Editing a nanobody against a Pedobacter HTH luxR-type domain-containing protein

The target is an HTH luxR-type domain-containing protein from Pedobacter, possibly just one domain of it: MMNEPKIKSALYTKMPAELRRVKIFSSRELEILRLLAEGLDSKQIGEVLYLSTLTVRKHRQNMQIRHRCSNTAALISFAFRSGFLT

The starting binder is a nanobody (VHH): QVQLQESGGGLVQTGGSLRLSCKASGRTDSIHVIAWSRQAPGKQREFVASINVLSGSAYYSGSVKGRFTVSRDNAKETVYLQMNDLKPEDSAVYYCAAIPKRGRRIRNGRRVYWGRGTQVTVSS

This is the structural model for those sequences.
């Protein structure tokens, strides 16, 4: 099977169920990522999700650190390549 | 300035359907994203769905994905939320919000405008 467009699906589905449950992004993080991908800033995201701006910024920073992304664009790109955003 | 008015709420049986409308007026050419949220009594407001009004790209929370569809009618300056297979857990006041385009101005071009809400009640 060619790997580039489907590699994440093939590798992910071969993982044991317990390892696939290791959260790469929480439900809240995915909501923030989607809105970031639409161009919203942390204040706007906070208003939409009923979170403080500081809380949104902390989520963004934590995701960037955890996934070793240097900026928001890299984080969004990673999420798309990994199949968490479509 | 943007004003939003939700409509279409009501009482419906479990498994039923409703279509909510969010009609925008005012500086509607400044709107980039319309989002739906909801708030049940005693709970925090939660995200439901959003649509980019320029591209038509939509996103849904996990709890409603597959059951709800957001769509737009730019000629009527209206966004719809089609809610199918409704459950008692979907009972809430539903709000639409307008997120303006990122403008050249540094201030206030990023505020979110909220509607007044419409009640949806799903009976067992």
């Amino acid at each position: 099977m060619m790997n580039e467009p489907k590699i994440k699906s093939a590798l992910y589905t071969k993982m044991p169920a317990e390892l696939r449950r290791v959260k790469i992004f929480s439900s809240r993080e995915l909501e923030i990522l989607r809105l970031l991908a639409e161009g919203l800033d942390s204040k706007q995201i906070g208003e939409v999700l009923y979170l403080s701006t500081l809380t949104v910024r902390k989520h963004r920073q934590n995701m960037q650190i955890r996934h070793r992304c240097s900026n928001t664009a890299a984080l969004i790109s990673f999420a798309f390549r990994s199949g968490f955003l479509t | 300035q943007v004003q939003l008015q939700e409509s279409g709420g009501g009482l419906v049986q479990t498994g039923g359907s409703l279509r909510l409308s969010c009609k925008a007026s005012g500086r509607t050419d400044s709107i980039h994203v319309i989002a739906w949220s909801r708030q049940a009594p005693g709970k925090q407001r939660e995200f439901v769905a959003s649509i980019n009004v320029l591209s038509g790209s939509a996103y849904y929370s996990g709890s409603v994905k597959g059951r709800f569809t957001v769509s737009r009618d730019n000629a009527k300056e209206t966004v719809y939320l089609q809610m199918n297979d409704l459950k008692p857990e979907d009972s809430a006041v539903y709000y639409c919000a307008a997120i303006p385009k990122r403008g050249r101005r540094i201030r206030n071009g990023r505020r979110v405008y909220w509607g007044r809400g419409t009640q949806v009640t799903v009976s067992s």

Residues are numbered sequentially along each chain, not by an antibody scheme. Every structure and binding effect here comes from computation, not measurement.

The target site is mostly helical, with Gly39, Leu40, Asp41 and Tyr50 in loops. Initially, the binder's framework residues Gln44, Arg45, Phe47 and Trp114 cover the target's Glu31 and its stretch from Glu47 to Tyr50. In CDR2, Asn52 hydrogen-bonds to target Glu38 and Tyr59 rests on Arg34. CDR3 reaches target Leu40, Asp41, Gln44, Glu47 and Val48. Each mutant is built on the best design so far and compared with it, and all edits are in the binder.

1. Is the isoleucine 99 to tyrosine mutant going to bind the target worse? Prediction: yes, worse. Ile99, in CDR3, lies against the target's hydrophobic Leu40 and Val48. With tyrosine, no reliable binding pose emerges. The larger ring may simply not fit, and the edit is dropped.

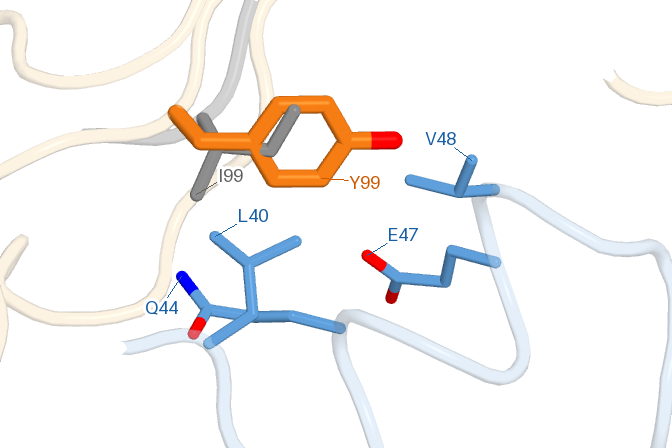
Isoleucine 99 to tyrosine beside target Leu40, Gln44, Glu47 and Val48, with the old side chain gray, the new one orange and the target's residues blue. Only one of the repeated predictions is pictured each time, with dashes for its possible hydrogen bonds; a bond that most other predictions lack is treated as absent in the text.

2. Had we changed alanine 35 to aspartate, would the binder hold the target more firmly? Prediction: no, less firmly. Ala35, in CDR1, grazes target Val48, while the mutant's placement is uncertain. A charge beside that nonpolar side chain would probably shed water without finding a partner. Alanine stays.

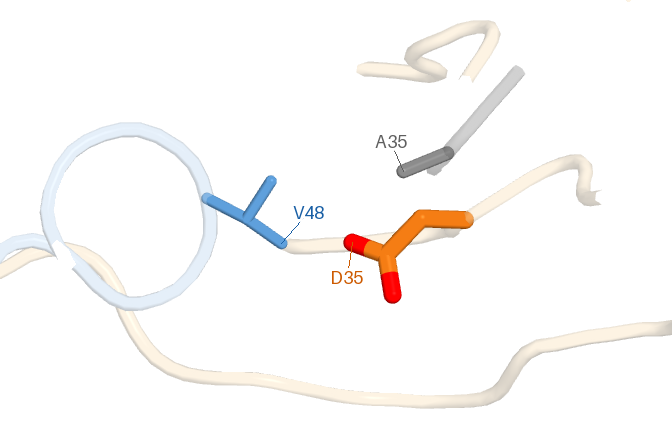
Alanine 35 to aspartate, with target Val48.

3. Is binding worse or better with isoleucine 99 to alanine? Prediction: better. Ala99 still meets target Leu40 but gives up Val48. Elsewhere, the binder's Val33 and Asn52 now press against target Glu38 and Tyr59 reaches Glu31, although Trp114 slips off Glu47. Less bulk at 99 may let CDR1 and CDR2 settle closer, which would also fit the tyrosine result. This becomes the best design so far.

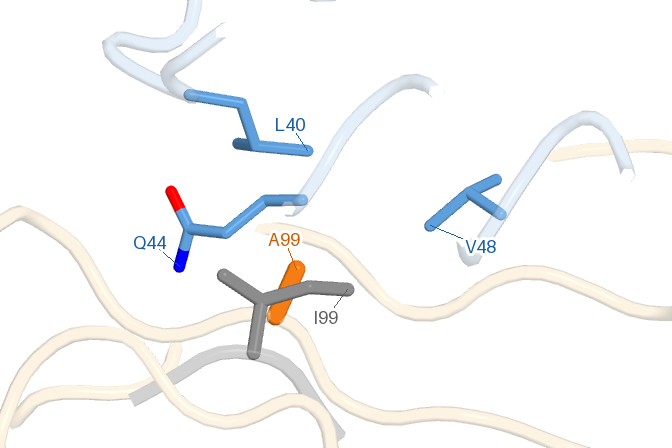
Isoleucine 99 to alanine, with target Leu40, Gln44 and Val48.

4. Would you expect valine 33 to leucine, with proline 100 to serine, to loosen the hold? Prediction: no, it is about unchanged. In CDR1, leucine covers target Glu38 and Leu40 just as valine does. In CDR3, serine preserves the backbone hydrogen bond to target Gln44, though the binder's Arg110 loses its own backbone bond there. Neither edit is kept.

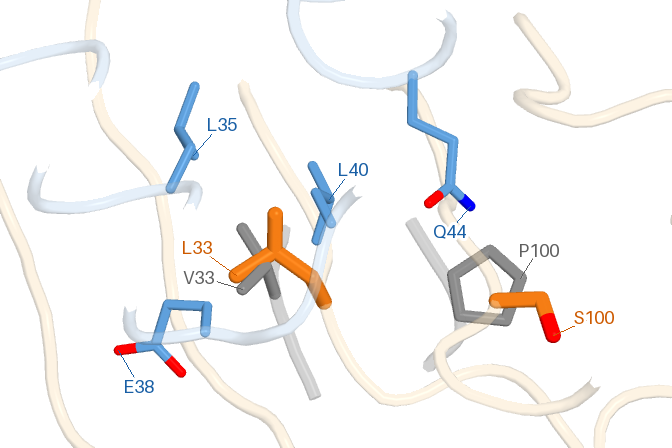
Valine 33 to leucine and proline 100 to serine, with target Leu35, Glu38, Leu40 and Gln44.

5. Will serine 57 to alanine, with proline 100 to alanine, make binding worse? Prediction: yes, worse. Beforehand, CDR2's Ser57 brushes target Arg34 and Thr86, and Pro100's backbone bonds to target Gln44. The mutant has no dependable pose. Losing a hydroxyl or loosening the loop could matter, but the two effects cannot be separated, and both edits are discarded.

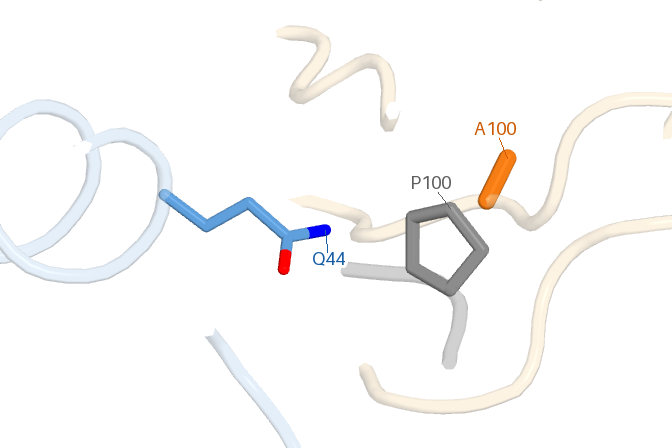
Proline 100 to alanine, with target Gln44.

6. Had we made tyrosine 59 to aspartate and lysine 101 to isoleucine, would the grip be firmer? Prediction: no, far less firm. Tyr59 lies across target Glu31 and Arg34, and CDR3's Lys101 just reaches Glu38. The mutant cannot be placed with confidence. Together the edits remove a ring and make the binder more negative near target glutamates, either of which might hurt. Neither is retained.

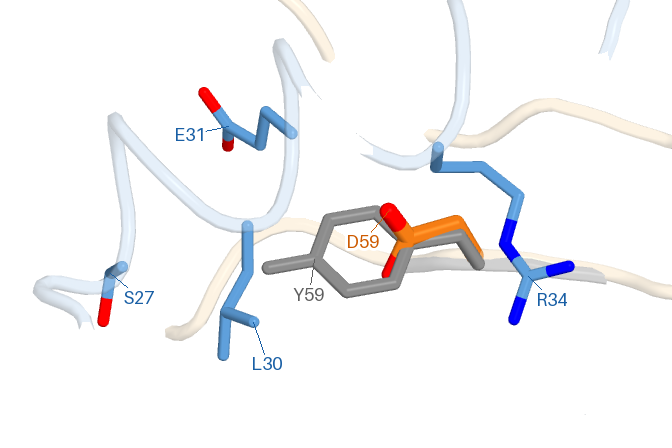
Tyrosine 59 to aspartate, laid onto the earlier design's pose, with target Ser27, Leu30, Glu31 and Arg34.

7. Is binding worse or better with serine 57 to glutamine and tyrosine 59 to histidine? Prediction: worse. Both original CDR2 residues touch target Arg34, and with both replaced the pose becomes uncertain. Glutamine is longer than serine and histidine is smaller than tyrosine, but this pair cannot tell us which matters. The mutant is set aside.

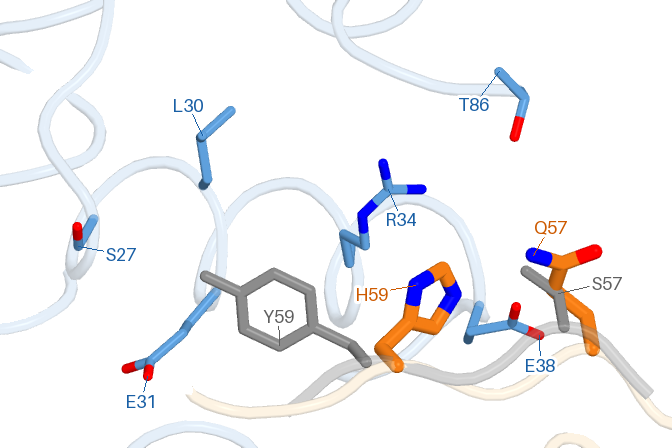
Serine 57 to glutamine and tyrosine 59 to histidine, with target residues including Glu31, Arg34, Glu38 and Thr86.

8. Would you expect asparagine 52 to threonine, with glycine 109 to alanine, to loosen the hold? Prediction: yes, greatly. Asn52 both hydrogen-bonds to target Glu38 and rests against it, whereas Gly109, in CDR3, has no lasting contact. No trustworthy pose remains. Threonine may be too short for that bond, or alanine may restrict a turn that needs glycine. Both are dropped.

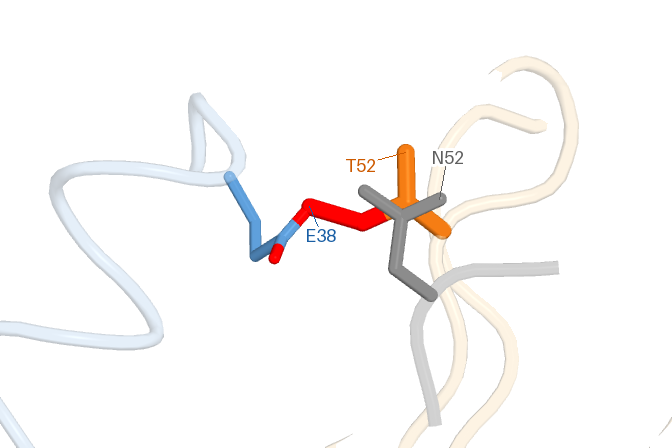
Asparagine 52 to threonine, with target Glu38.

9. Is the serine 57 to glutamate mutant going to bind worse? Prediction: yes, worse. Ser57 sits at the edge of target Arg34, so a salt bridge seems possible, yet the mutant finds no convincing pose. Alanine and glutamine here also appear in poorer mutants, suggesting that a small hydroxyl side chain suits the spot, though only glutamate is tested alone. Serine stays.

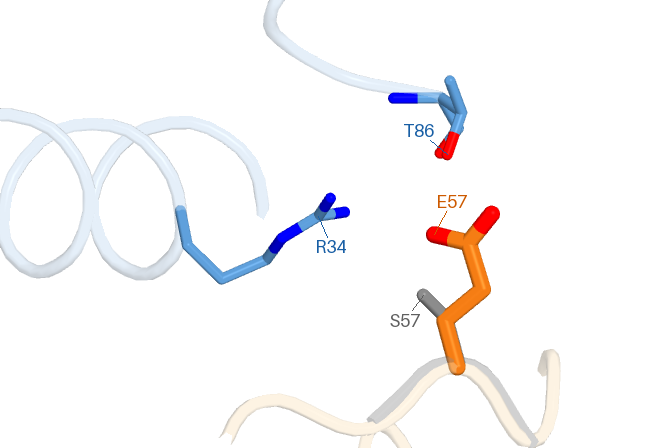
Serine 57 to glutamate, laid onto the earlier design's pose, with target Arg34 and Thr86.

10. Had we made histidine 32 to phenylalanine and arginine 111 to proline, would the binder hold on more firmly? Prediction: yes, more firmly. Neither original residue contacts the target consistently. Now Phe32, in CDR1, lies on target Gly39 and Leu40, and Pro111, in CDR3, makes a backbone hydrogen bond to target Gln44. The binder's Arg110 trades its backbone bond to that glutamine for packing against it, and adds hydrogen bonds to Gly39 and Asp41. Binder Phe47 leaves target Glu31, and Val112 leaves Val48. The ring may cover exposed nonpolar surface while proline steadies the loop. The pair shares the credit and is carried forward.

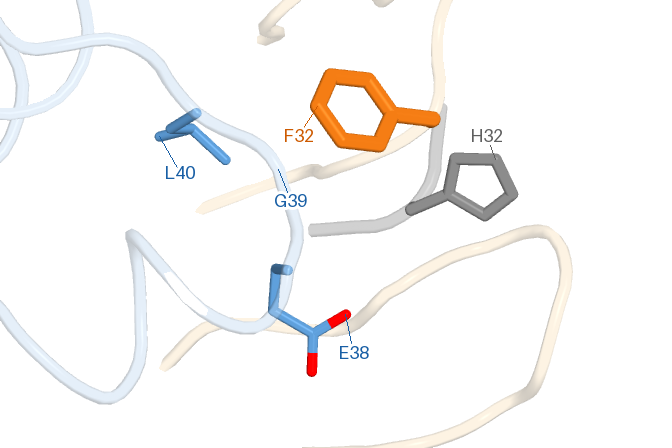
Histidine 32 to phenylalanine, with target Glu38, Gly39 and Leu40.

11. Is binding worse or better with proline 100 to aspartate? Prediction: better. Both residues make the same backbone hydrogen bond to target Gln44, so the contacts do not explain the gain. Aspartate might affect the loop's shape or charge balance. It joins the best design so far.

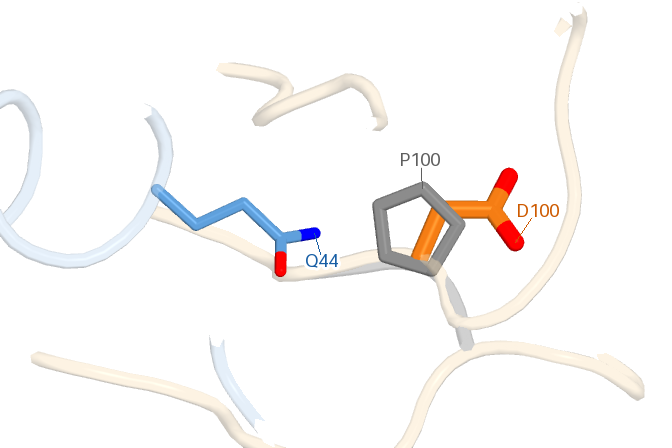
Proline 100 to aspartate, with target Gln44.

12. Would you expect phenylalanine 32 to tyrosine, with valine 33 to histidine, to loosen the hold? Prediction: yes, severely. Tyr32 loses the contact phenylalanine has with target Gly39 and Leu40. His33 keeps Leu40 and adds Glu38, but the binder shifts and its Tyr59 leaves target Glu31. Added polarity around Leu40 is a plausible cause, consistent with leucine at 33 appearing harmless earlier. Neither edit is kept.

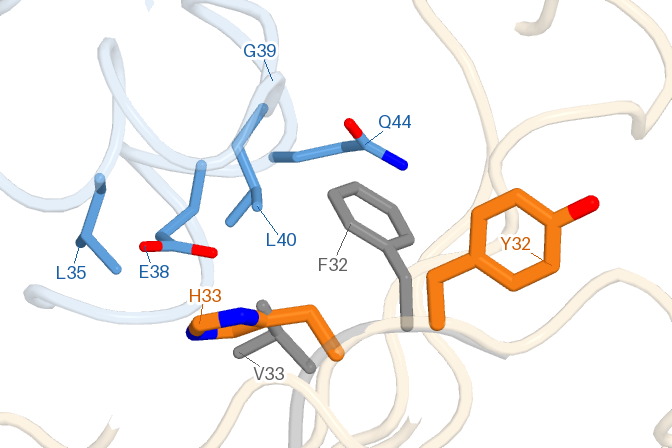
Phenylalanine 32 to tyrosine and valine 33 to histidine, with target residues including Glu38, Gly39 and Leu40.

13. Will serine 50 to alanine, with arginine 110 to glycine, bind the target worse? Prediction: yes, worse. CDR2's position 50 loses a faint touch on target Leu35. Gly110 retains backbone bonds to target Asp41 and Lys43, but loses the Asp41 salt bridge, the bond to Gly39 and the contacts with Gln44. The binder's Arg104 takes over at Gly39 and Asp41, while Tyr59 leaves Glu31. That substitute arginine apparently does not make up the loss, although the edit at 50 may contribute. Both are discarded.

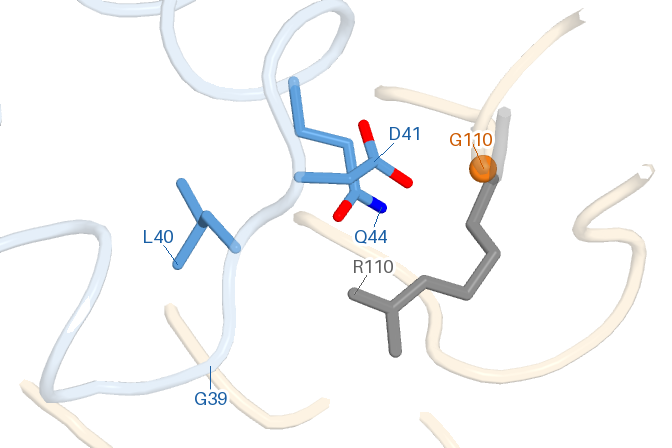
Arginine 110 to glycine, with target Gly39, Leu40, Asp41 and Gln44.

14. Had we made isoleucine 106 to arginine and proline 111 to tryptophan, would the grip be firmer? Prediction: no, much weaker. Arg106, at a CDR3 position previously free of steady contact, skims target Lys43, bringing like charges together. Trp111 keeps the backbone bond and adds packing on target Lys43 and Gln44. However, the binder's Arg110 loses hydrogen bonds to Gly39 and Asp41, and Ala35 leaves Val48. The new bulk may displace more useful contacts than it supplies. The pair is dropped.

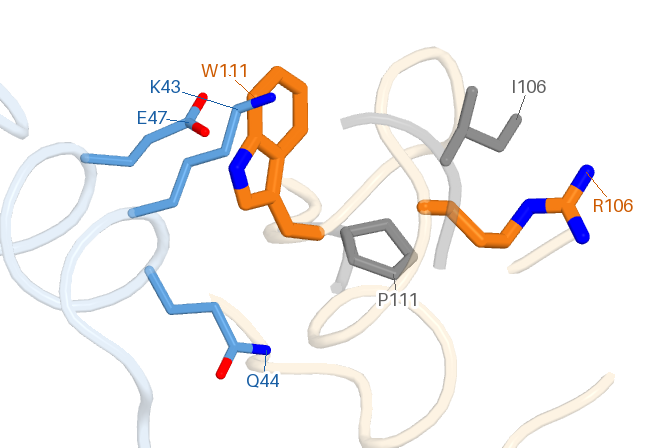
Isoleucine 106 to arginine and proline 111 to tryptophan, with target Lys43, Gln44 and Glu47.

15. Is binding worse or better with serine 50 to leucine and tyrosine 59 to serine? Prediction: worse. Leu50 makes fuller contact with target Leu35. Ser59 stays against Arg34 and adds a hydrogen bond to it, but no longer reaches Glu31. Perhaps these gains cannot replace a ring's broad surface, or leucine crowds the interface; the contacts do not decide it. Neither edit is retained.

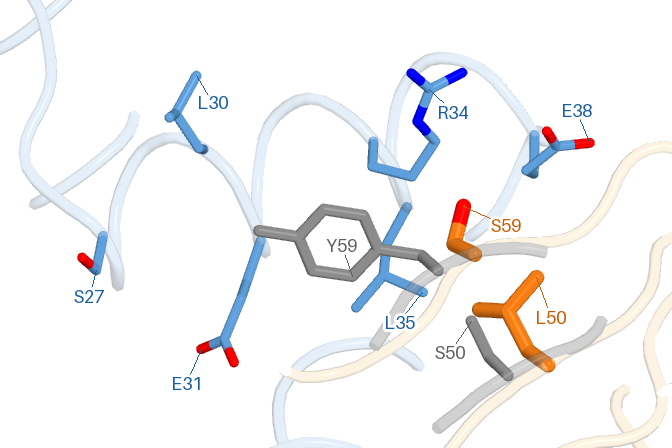
Serine 50 to leucine and tyrosine 59 to serine, with target residues including Glu31, Arg34 and Leu35.

16. Would you expect serine 55 to arginine, with tyrosine 59 to histidine, to loosen the hold? Prediction: no, it tightens. In CDR2, Ser55 has no steady partner, while Arg55 lightly touches target Ala37 and Glu38. His59 stays on Arg34 and exchanges Glu31 for packing and a hydrogen bond with Glu38. The binder's Ala99 eases off target Leu40. A positive charge and a hydrogen-bond donor both plausibly suit Glu38, though neither edit is isolated. Histidine's poorer showing in mutant 7 may reflect the accompanying Gln57 or the earlier background. Both edits are carried forward.

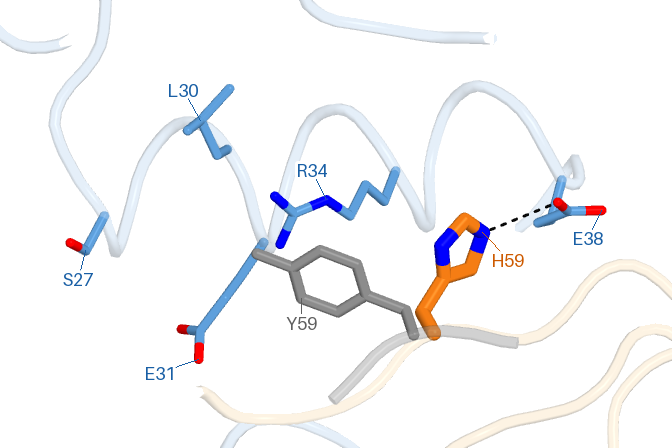
Tyrosine 59 to histidine, with target residues including Glu31, Arg34 and Glu38.

17. Is the alanine 99 to serine mutant going to bind worse? Prediction: yes, worse. Alanine sits lightly by target Leu40 and Gln44, and serine adds only a glancing contact with Val48. Its hydroxyl gains no hydrogen bond to the target in this largely nonpolar spot. Taken with isoleucine and tyrosine, this suggests that 99 should be both small and nonpolar. Alanine stays.

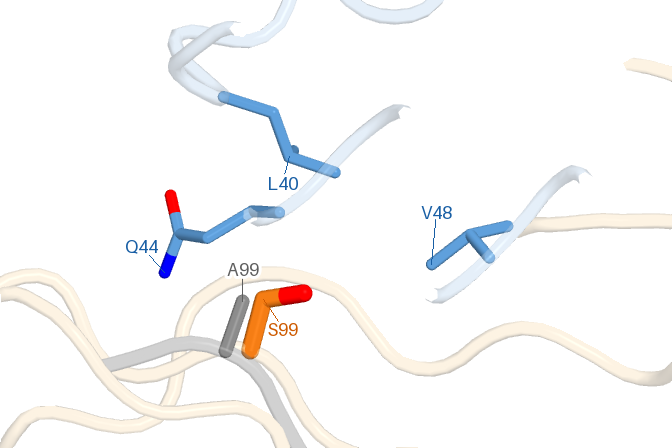
Alanine 99 to serine, with target Leu40, Gln44 and Val48.

18. Had we changed isoleucine 106 to valine, would the binder hold on more firmly? Prediction: no, about as firmly as before. Ile106 now just grazes target Lys43. Valine loses that touch, and the binder's Asn108 settles against Lys43 instead. So peripheral a contact seems to matter little, and the edit is not kept.

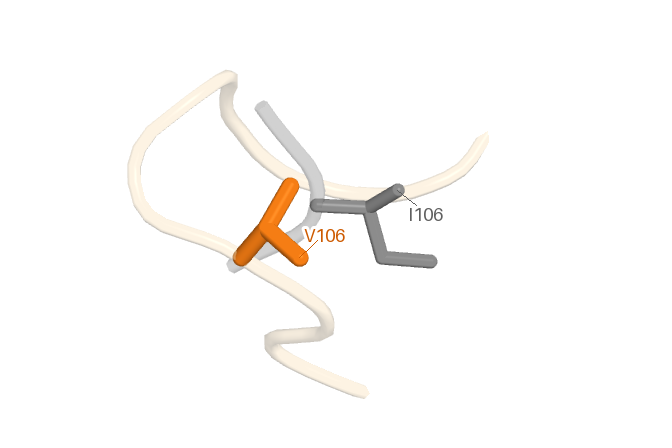
Isoleucine 106 to valine, with no target residue close enough to be drawn.

The best design overall is mutant 16: QVQLQESGGGLVQTGGSLRLSCKASGRTDSIFVIAWSRQAPGKQREFVASINVLRGSAHYSGSVKGRFTVSRDNAKETVYLQMNDLKPEDSAVYYCAAADKRGRRIRNGRPVYWGRGTQVTVSS

It carries Phe32, Arg55, His59, Ala99, Asp100 and Pro111 in place of the starting residues. It is predicted to bind far better than the starting nanobody, and its interface is modelled with confidence.

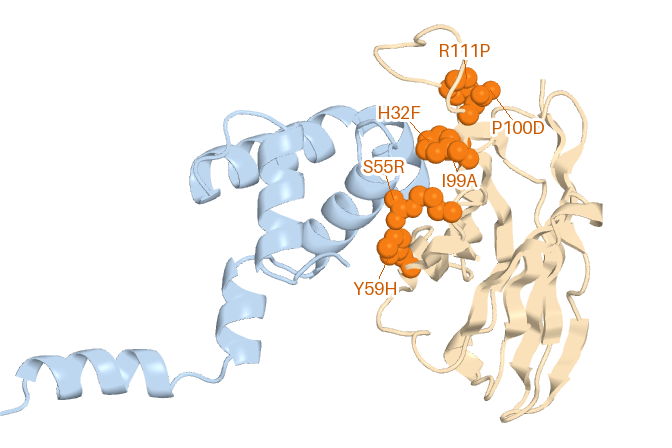
The whole final complex, with the target pale blue, the binder pale orange and the side chains that differ from the start as orange spheres.

What does this target want from a binder? Around its Gly39, Leu40 and Val48, the predictions favor nonpolar side chains of suitable size: phenylalanine at binder position 32, valine or leucine at 33, and alanine at 35 and 99. Around its Glu38, they favor hydrogen-bond partners, namely Asn52, Ser57 and His59, with Arg55 nearby. At its Asp41 and Gln44, they favor the salt bridge and hydrogen bonds of Arg110, flanked by the backbone bonds of Asp100 and Pro111. The binder's Gln44, Arg45, Phe47, Val112 and Trp114 cover the target from Glu47 to Tyr50, but these positions are never varied.

The clearest things to avoid, on these predictions, are bulk or a hydroxyl at 99 and an acidic side chain at 35 or 57. Paired edits argue more tentatively against polar rings at 32 and 33, losing the ring at 59, replacing Asn52 or Arg110, and tryptophan at 111. Extra contacts alone are a poor guide, since several mutants gain them and are still predicted to bind worse.